Designing a minibinder for shikimate kinase

The target was shikimate kinase from a Fulvivirga bacterium, an enzyme of the pathway leading to aromatic amino acids.

Target sequence, possibly one domain of the protein: MTFLPPGKSQNSLDKIFFIGMPGSGKSTLGREVAIEYGLMFLDLDEEIEKRENKTIKEIFEAEGEDYFRQAEKRELEKITLQHPKFLLSTGGGTPCFYDNMTFINAHGLSVFIDVPLDHLIKRLRATDLAQRPKIGIENDLFQQLEITYRERIDIYRKAKIKITGPEITVMDVVTALDLK

Starting binder, 75 residues: MKTEEEKKEERREEVNEEFQKKMKKIFKKYQEILKEGKEEFPDDPEALEEFEKELRKKRRKDYDELQDEFLELFD

Computed backbone of the complex, before any changes:
Amino acid sequence: MTFLPPGKSQNSLDKIFFIGMPGSGKSTLGREVAIEYGLMFLDLDEEIEKRENKTIKEIFEAEGEDYFRQAEKRELEKITLQHPKFLLSTGGGTPCFYDNMTFINAHGLSVFIDVPLDHLIKRLRATDLAQRPKIGIENDLFQQLEITYRERIDIYRKAKIKITGPEITVMDVVTALDLK
Amino acid sequence: MKTEEEKKEERREEVNEEFQKKMKKIFKKYQEILKEGKEEFPDDPEALEEFEKELRKKRRKDYDELQDEFLELFD
Repeated sequence: MTFLPPGKSQNSLDKIFFIGMPGSGKSTLGREVAIEYGLMFLDLDEEIEKRENKTIKEIFEAEGEDYFRQAEKRELEKITLQHPKFLLSTGGGTPCFYDNMTFINAHGLSVFIDVPLDHLIKRLRATDLAQRPKIGIENDLFQQLEITYRERIDIYRKAKIKITGPEITVMDVVTALDLK
Repeated sequence: MKTEEEKKEERREEVNEEFQKKMKKIFKKYQEILKEGKEEFPDDPEALEEFEKELRKKRRKDYDELQDEFLELFD
């Protein structure tokens, strides 16, 4: 269906930030939404990796989490202040550190891509059971996801727009953005 | 008298406006292709769905190439 004409919505939507759990599909969904609005799409983790010339894993291993969170804050602020219009897919932890959630809400439209935890877990079980190593790793992953979700959900709920559902589509997001 | 930061901001706005103009061309191109394709698949929803999927892939490719070009201008 929707190849939205760029223009009207584009003029009212300058800076869009997708937040939410890892595995919620923020980057895939965000890129398609950006196309519909004629916005540049940026993935914060990718921009950090480009600036550091290292993967996120390598940054954690070489410099530690505190360094990564500082790099994350710097890159978030740099992108936000240097690009006039964009959709930015943030990392799962991005809004939860420093004043990042406040910064995001001060500079644009935050959108929580809210895939309920039980559906995230179902996706993980359905997608990778045959590819997963032994049972201990599977249990640790589910426990980590649940702990992360409970630690972060109150922050994610501070988003200006929340879109909830097991399978959030581009049209779900477009409909929510048009009502804003 | 414009500061260096004001000049940089104006350049960024000019780059974004050109990006928007080219995005409008991409939108029109694929909107017209979609319209013609719907006329060719009136009784076959599965064929239409597959056509739309392929069309979105091509639009995605055009978008990615355009964005890569323009991101280099901001750097």

The site comprised the target's N-terminal loop around F3 and P6, a helix bearing R31, E32, I35 and E36, the loop and strand from G38 to L42, and a patch from Q82 to K85. The binder met it with two helices. All structures and binding effects here were computed, and none was measured. Each variant was made from, and compared with, the best design so far, called the template.

1. Y63F changed a helix 2 tyrosine that lay against target I35 and hydrogen-bonded to the backbone of L39 and F41. Predicted binding was weaker. Phenylalanine touched target I35 and F41 but made no hydrogen bonds, suggesting that the hydroxyl mattered as well as the ring.

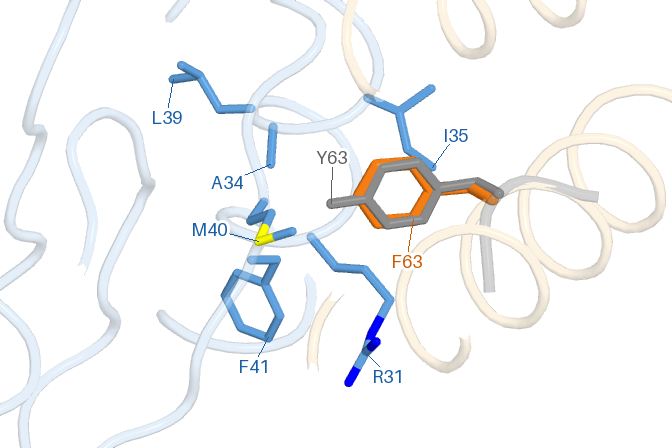
Y63F, with the old side chain gray, the new one orange, and target residues including I35, L39 and F41 blue. Throughout, dashed lines are the polar contacts of just the one model drawn; the text goes by what most predictions agree on, which may be fewer bonds.

2. R60I replaced a helix 2 arginine that formed a salt bridge with target E32 and touched I35 and the similarly charged R31. The variant came out behind in the prediction. It could not be placed reliably on the target, but the salt bridge may have been worth more than relief from charge repulsion.

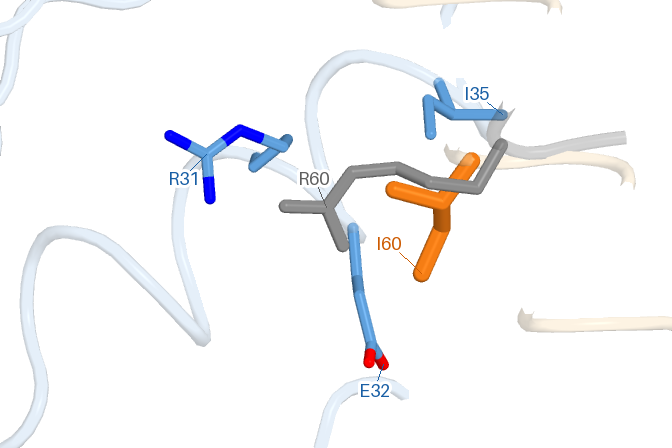
R60I beside target R31, E32 and I35.

3. F70T, in helix 2, replaced a phenylalanine that only grazed target M40. The calculation favored this change, and the variant became the template. Threonine settled against M40, while target F3 lost contact with binder F27 and gained it with L55. The smaller side chain perhaps let the helix sit more comfortably.

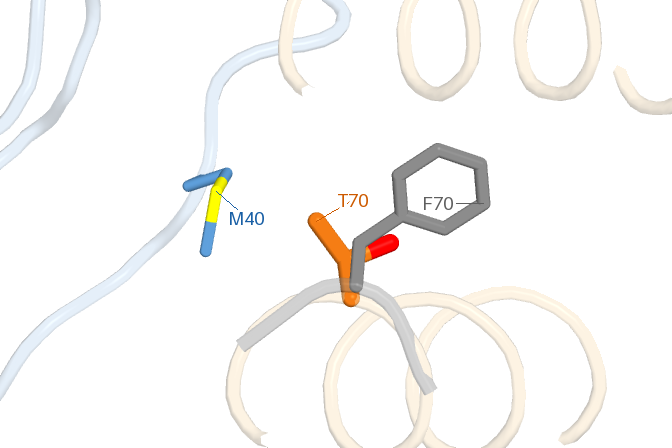
F70T beside target M40.

4. R12E, R56Y, R59K and F74K were made together. Binder R12 had touched target Q82, R56 had touched F3, and F74 had met M40 and H83. Binder R59 had contacted target T2, F3 and I35 and formed a salt bridge with E36. Predicted binding was far weaker, with no dependable arrangement of the complex. Disturbing R59's network was one plausible cause, though no change was isolated.

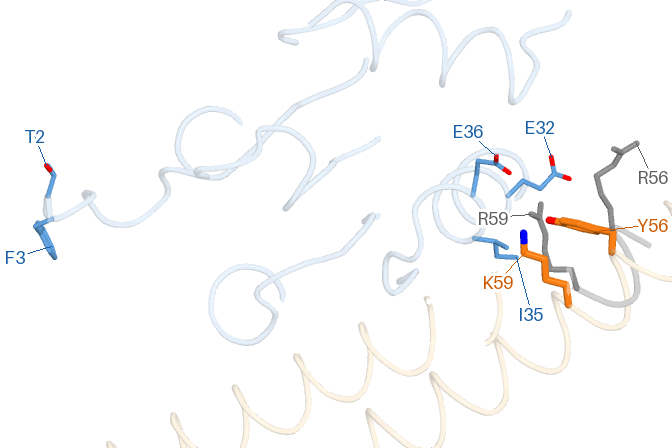
R59K and R56Y near target T2, F3, I35 and E36.

5. The changes were R12E, F19R, Q31I and R60H. On the target, the old side chains had respectively contacted Q82, the L39 and M40 pair, the F3 backbone, and R31 and I35. The calculation strongly disfavored the variant and left its position uncertain. Putting charged arginine against nonpolar L39 and M40 could have been costly, but the other changes may have contributed.

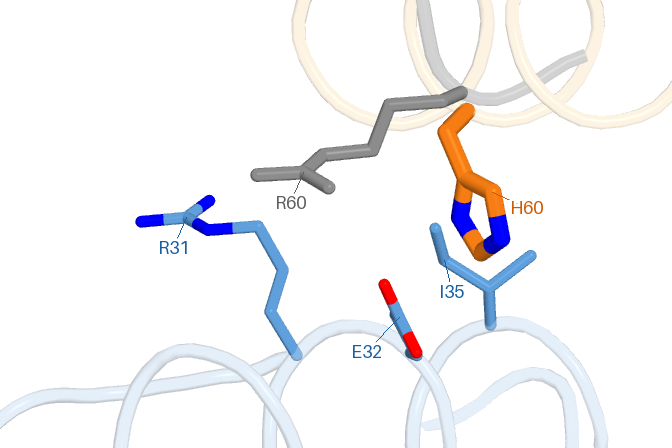
R60H near target R31, E32 and I35, with the variant laid onto the template's pose.

6. Q31Y replaced a helix 1 glutamine that hydrogen-bonded to the backbone of target F3. Predicted binding was about the same, and the template was kept. Tyrosine rested on target P5 and P6 instead. Aromatic rings pack well against proline, so the new contact may have offset the lost bond.

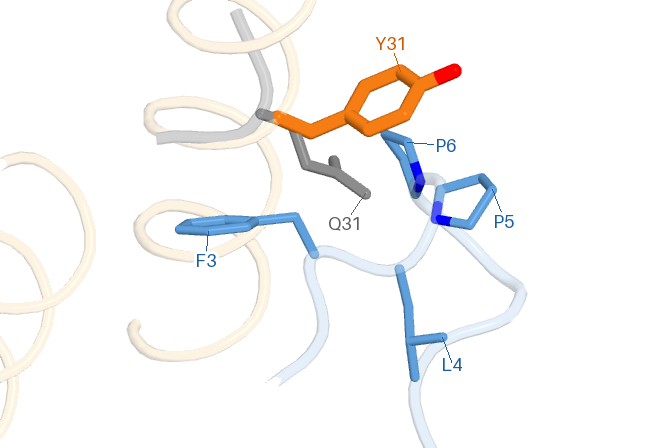
Q31Y beside target F3, L4, P5 and P6.

7. This variant combined R12F, M23F, F27Y and D64A. Binder R12 had touched target Q82, M23 had touched G38, and F27 had met P6, I35 and G38, while binder D64 had formed a salt bridge with target R31. It was expected to be a much weaker binder. No trustworthy placement emerged; loss of the salt bridge and crowding near target G38 were both possible explanations.

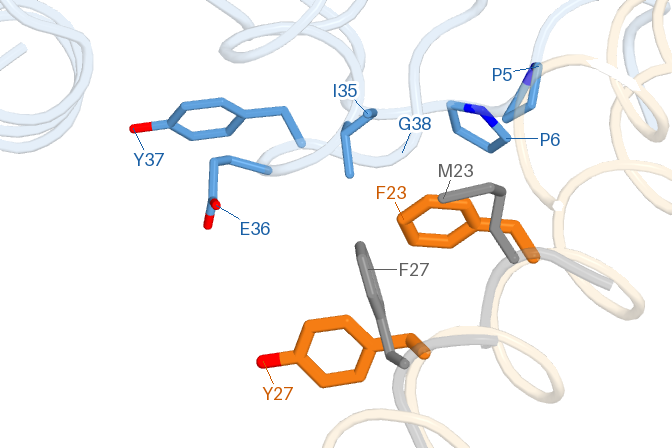
F27Y and M23F near target P6, I35 and G38.

8. F74Y added a hydroxyl to a helix 2 ring resting on target M40 and H83. The predicted effect was neutral, and the change was not kept. Tyrosine touched the same residues, so its hydroxyl apparently added little.

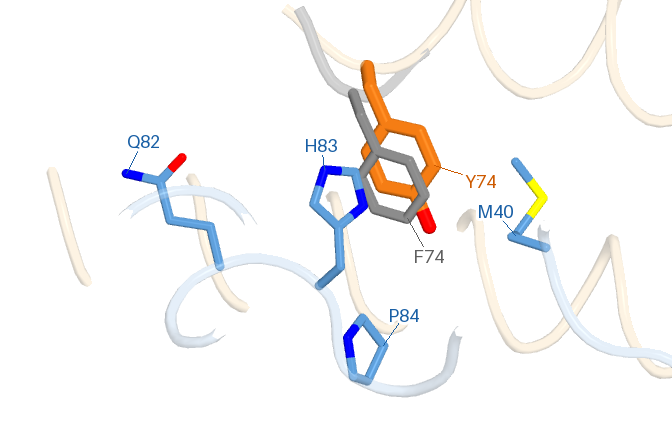
F74Y near target M40, Q82, H83 and P84.

9. R56I, R60Y, Y63A and L71M all lay in helix 2. Binder R56 had touched target F3, R60 had met R31 and I35, and L71 had met M40 and L42. Binder Y63 had lain against target I35 and bonded to the L39 and F41 backbone. The variant came out far behind in the prediction, and the binder shifted. Its I56 had no lasting contact, A63 reached only target I35, and M71 only M40; its Y60 touched target E32 and I35 and hydrogen-bonded to E36. Losing Y63's backbone bonds probably contributed, as in variant 1.

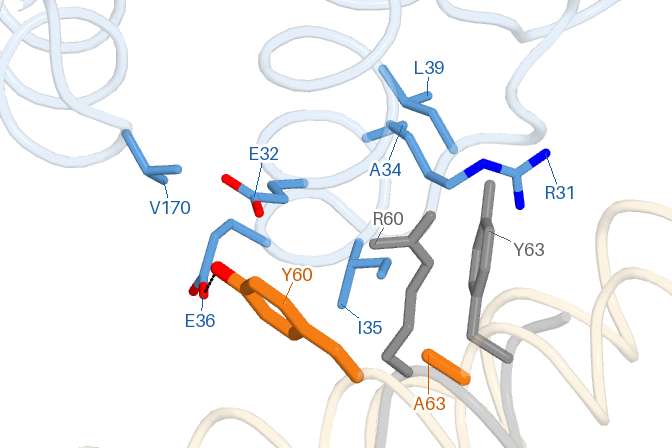
R60Y and Y63A near target R31, E32, I35, E36 and L39.

10. N16V replaced a helix 1 asparagine lying against target P84 and K85. The variant came out about level in the prediction, leaving the template unchanged. Valine kept those contacts, although binder Y30 lost target F3. A polar side chain therefore seemed unnecessary at position 16.

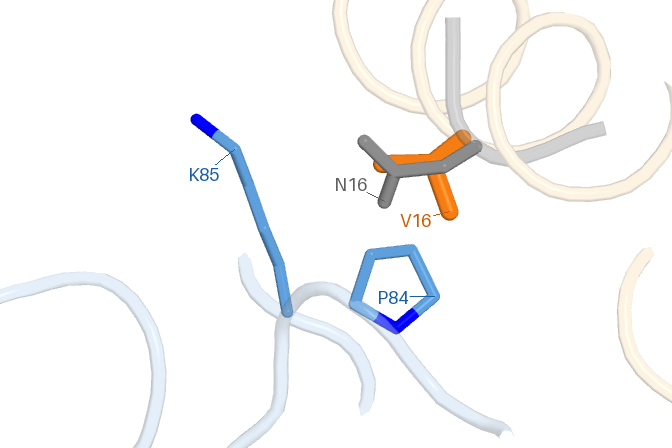
N16V beside target P84 and K85.

11. Q31Y, A47K, Q67N and F74V came together. Binder Q31 had bonded to the target's F3 backbone, and A47 had no regular partner. Binder Q67 had touched target M40 and F41, bonding to the latter's backbone, and F74 had touched M40 and H83. Predicted binding was stronger, and all four changes entered the template. Binder Y31 met target P5 and P6, N67 kept the F41 bond, V74 kept H83, and K47 remained unengaged. Binder K28 and Y63 also gained packing against target P6 and F41, respectively. Since Q31Y alone had been neutral, the gain presumably involved the other changes, perhaps through a closer fit of the shorter side chains.

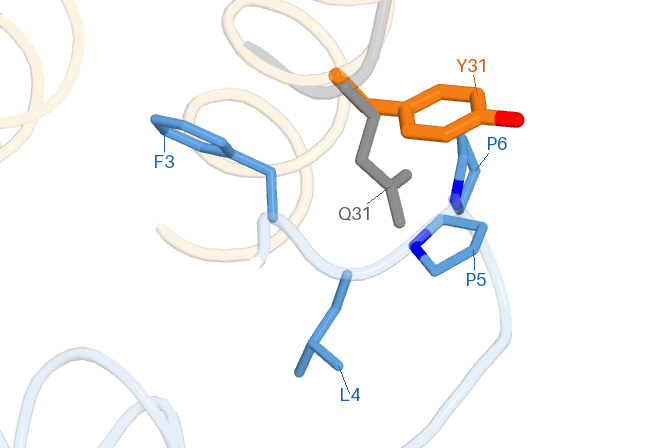
Q31Y near target F3, L4, P5 and P6.

12. F19M replaced the helix 1 ring that sat against target L39 and M40. The predicted effect was strongly negative, and the complex could not be modelled with confidence. Methionine is also hydrophobic, so this patch probably needed the broad, rigid shape of phenylalanine.

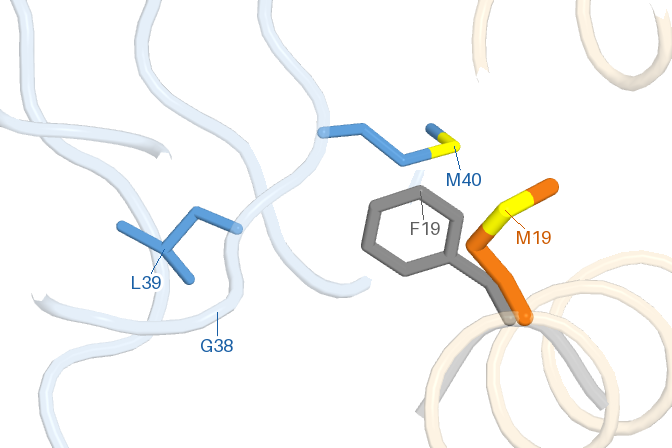
F19M near target G38, L39 and M40, with the variant laid onto the template's pose.

13. Y31I, R56K, N67P and L71I were combined. Binder Y31 had touched target P5 and P6, R56 had touched M1 and F3, N67 had bonded to the F41 backbone, and L71 had met L42. The variant was heavily disfavored by the calculation and had no reliable placement. Proline tends to disrupt helices and cannot supply asparagine's hydrogen bond, making N67P a likely but unproven cause.

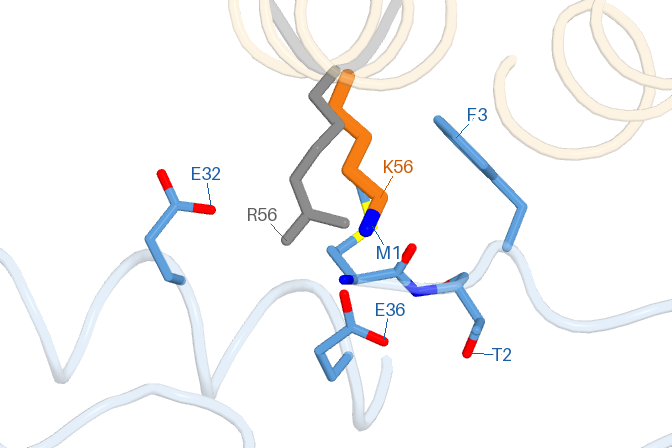
R56K near target M1, F3 and E36, with the variant laid onto the template's pose.

14. D75P changed the binder's C-terminal residue, which lay beyond helix 2 without a persistent target contact. Predicted binding was essentially unchanged, so the template stayed. Proline found no partner either. Binder F27 gained target P5 while K28 and Y31 lost their contacts with that loop, distant shifts with no evident local explanation.

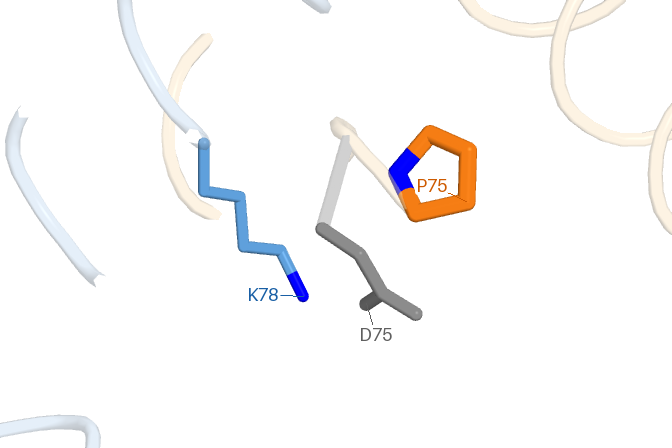
D75P with target K78.

15. M23S shortened a helix 1 side chain that covered target G38. The variant was expected to be a weaker binder. Serine scarcely reached G38, and contacts elsewhere were both gained and lost. Because glycine has no side chain, a longer binder residue was probably needed to fill the space above it.

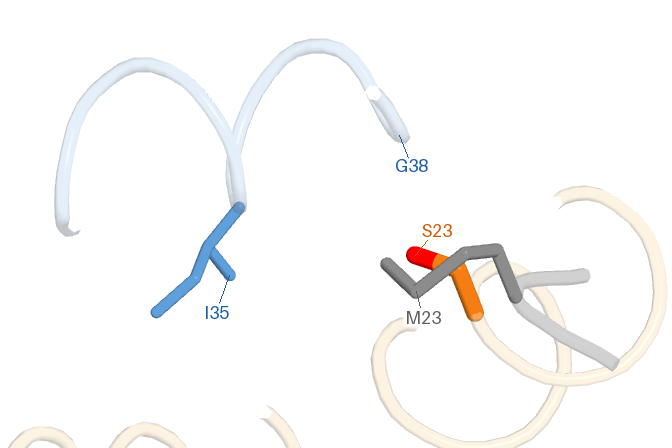
M23S beside target I35 and G38.

16. L55H replaced a helix 2 leucine in contact with target F3. The predicted effect was negative. Histidine held no stable contact, and helix 1 lost some packing against target P5, P6 and G38. The nonpolar F3 ring likely suited leucine better than the more polar histidine.

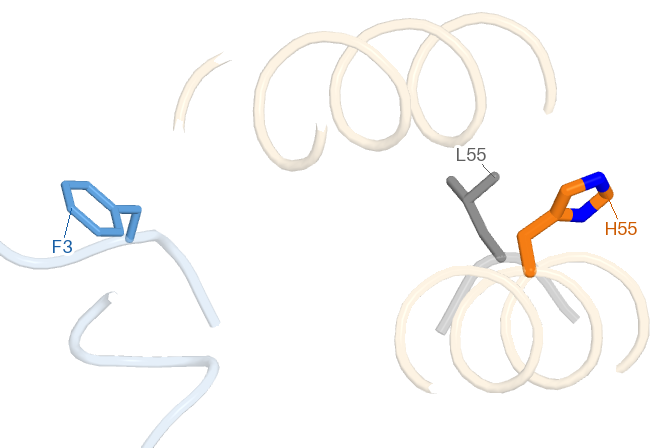
L55H beside target F3.

17. F27H changed a helix 1 phenylalanine that, in this template, rested on target G38. The variant came out ahead in the prediction and became the template. Histidine hydrogen-bonded to the backbone of target I35, while binder K28 lost target P6. Carbonyls near the end of a helix often lack partners, which may explain why a ring able to donate a hydrogen bond suited this spot.

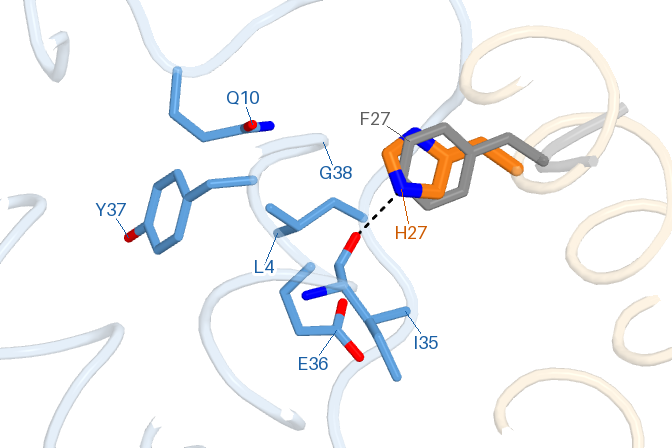
F27H near target I35, E36, Y37 and G38.

18. The changes were R12N, N67A, V74N and D75I. Binder R12 had hydrogen-bonded to target Q82, N67 had bonded to the F41 backbone, V74 had touched H83, and D75 had sat near the similarly charged E47. Predicted binding was much weaker. Binder N12 bonded to target Q82's backbone, but A67 and N74 only brushed M40 and H83, and I75 had no steady partner. Binder Y63 also lost packing against target F41. A looser hold on that strand was a plausible cause, though the changes were not tested separately.

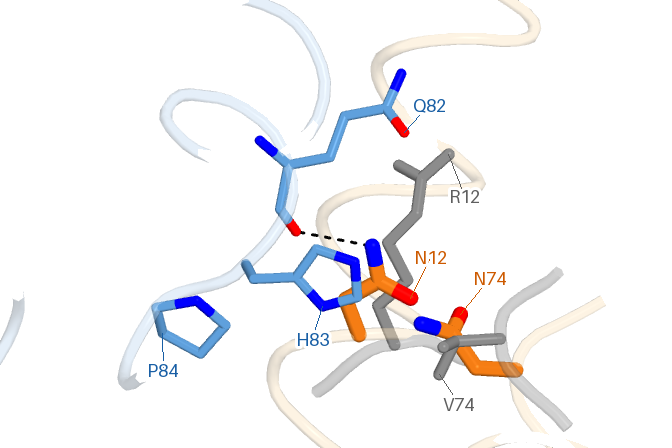
R12N and V74N near target Q82, H83 and P84.

The best design overall was variant 17, carrying F27H, Q31Y, A47K, Q67N, F70T and F74V. It came out far ahead of the starting binder in the prediction, and its interface was modelled with confidence.

Final sequence: MKTEEEKKEERREEVNEEFQKKMKKIHKKYYEILKEGKEEFPDDPEKLEEFEKELRKKRRKDYDELNDETLELVD

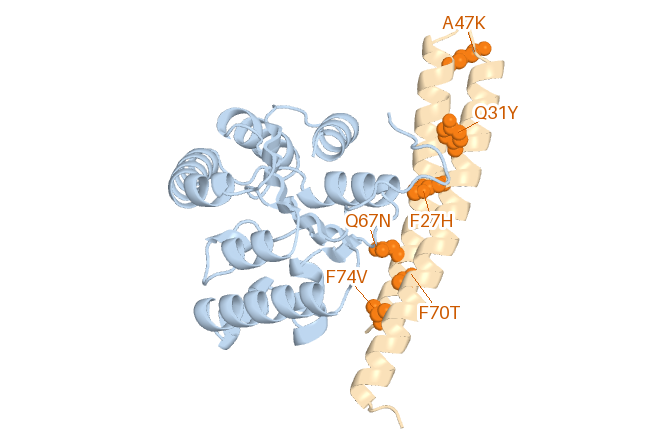
The final complex, with the target pale blue, the binder pale orange, and side chains that differ from the start as orange spheres.

The predictions favored a binder that offered hydrogen bonds to the target's backbone: histidine at position 27 for I35, tyrosine at 63 for L39 and F41, and an amide at 67 for F41. Around these, they favored nonpolar packing, with phenylalanine at 19 against target L39 and M40, methionine at 23 over G38, and leucine at 55 against F3. In the final model, binder R56 and R59 paired with target E36, R60 with E32, and D64 with R31, although only R60 among these was tested alone.

Smaller side chains were favored toward the end of helix 2, with direct evidence for T70 and only joint evidence for N67 and V74. Binder positions 16, 31 and 75 tolerated the single changes tried. The changes to avoid, on these predictions, were removing the hydroxyl at 63, giving up the ring at 19, shortening 23 to serine, putting a polar residue at 55, and trading the arginine at 60 for a nonpolar side chain.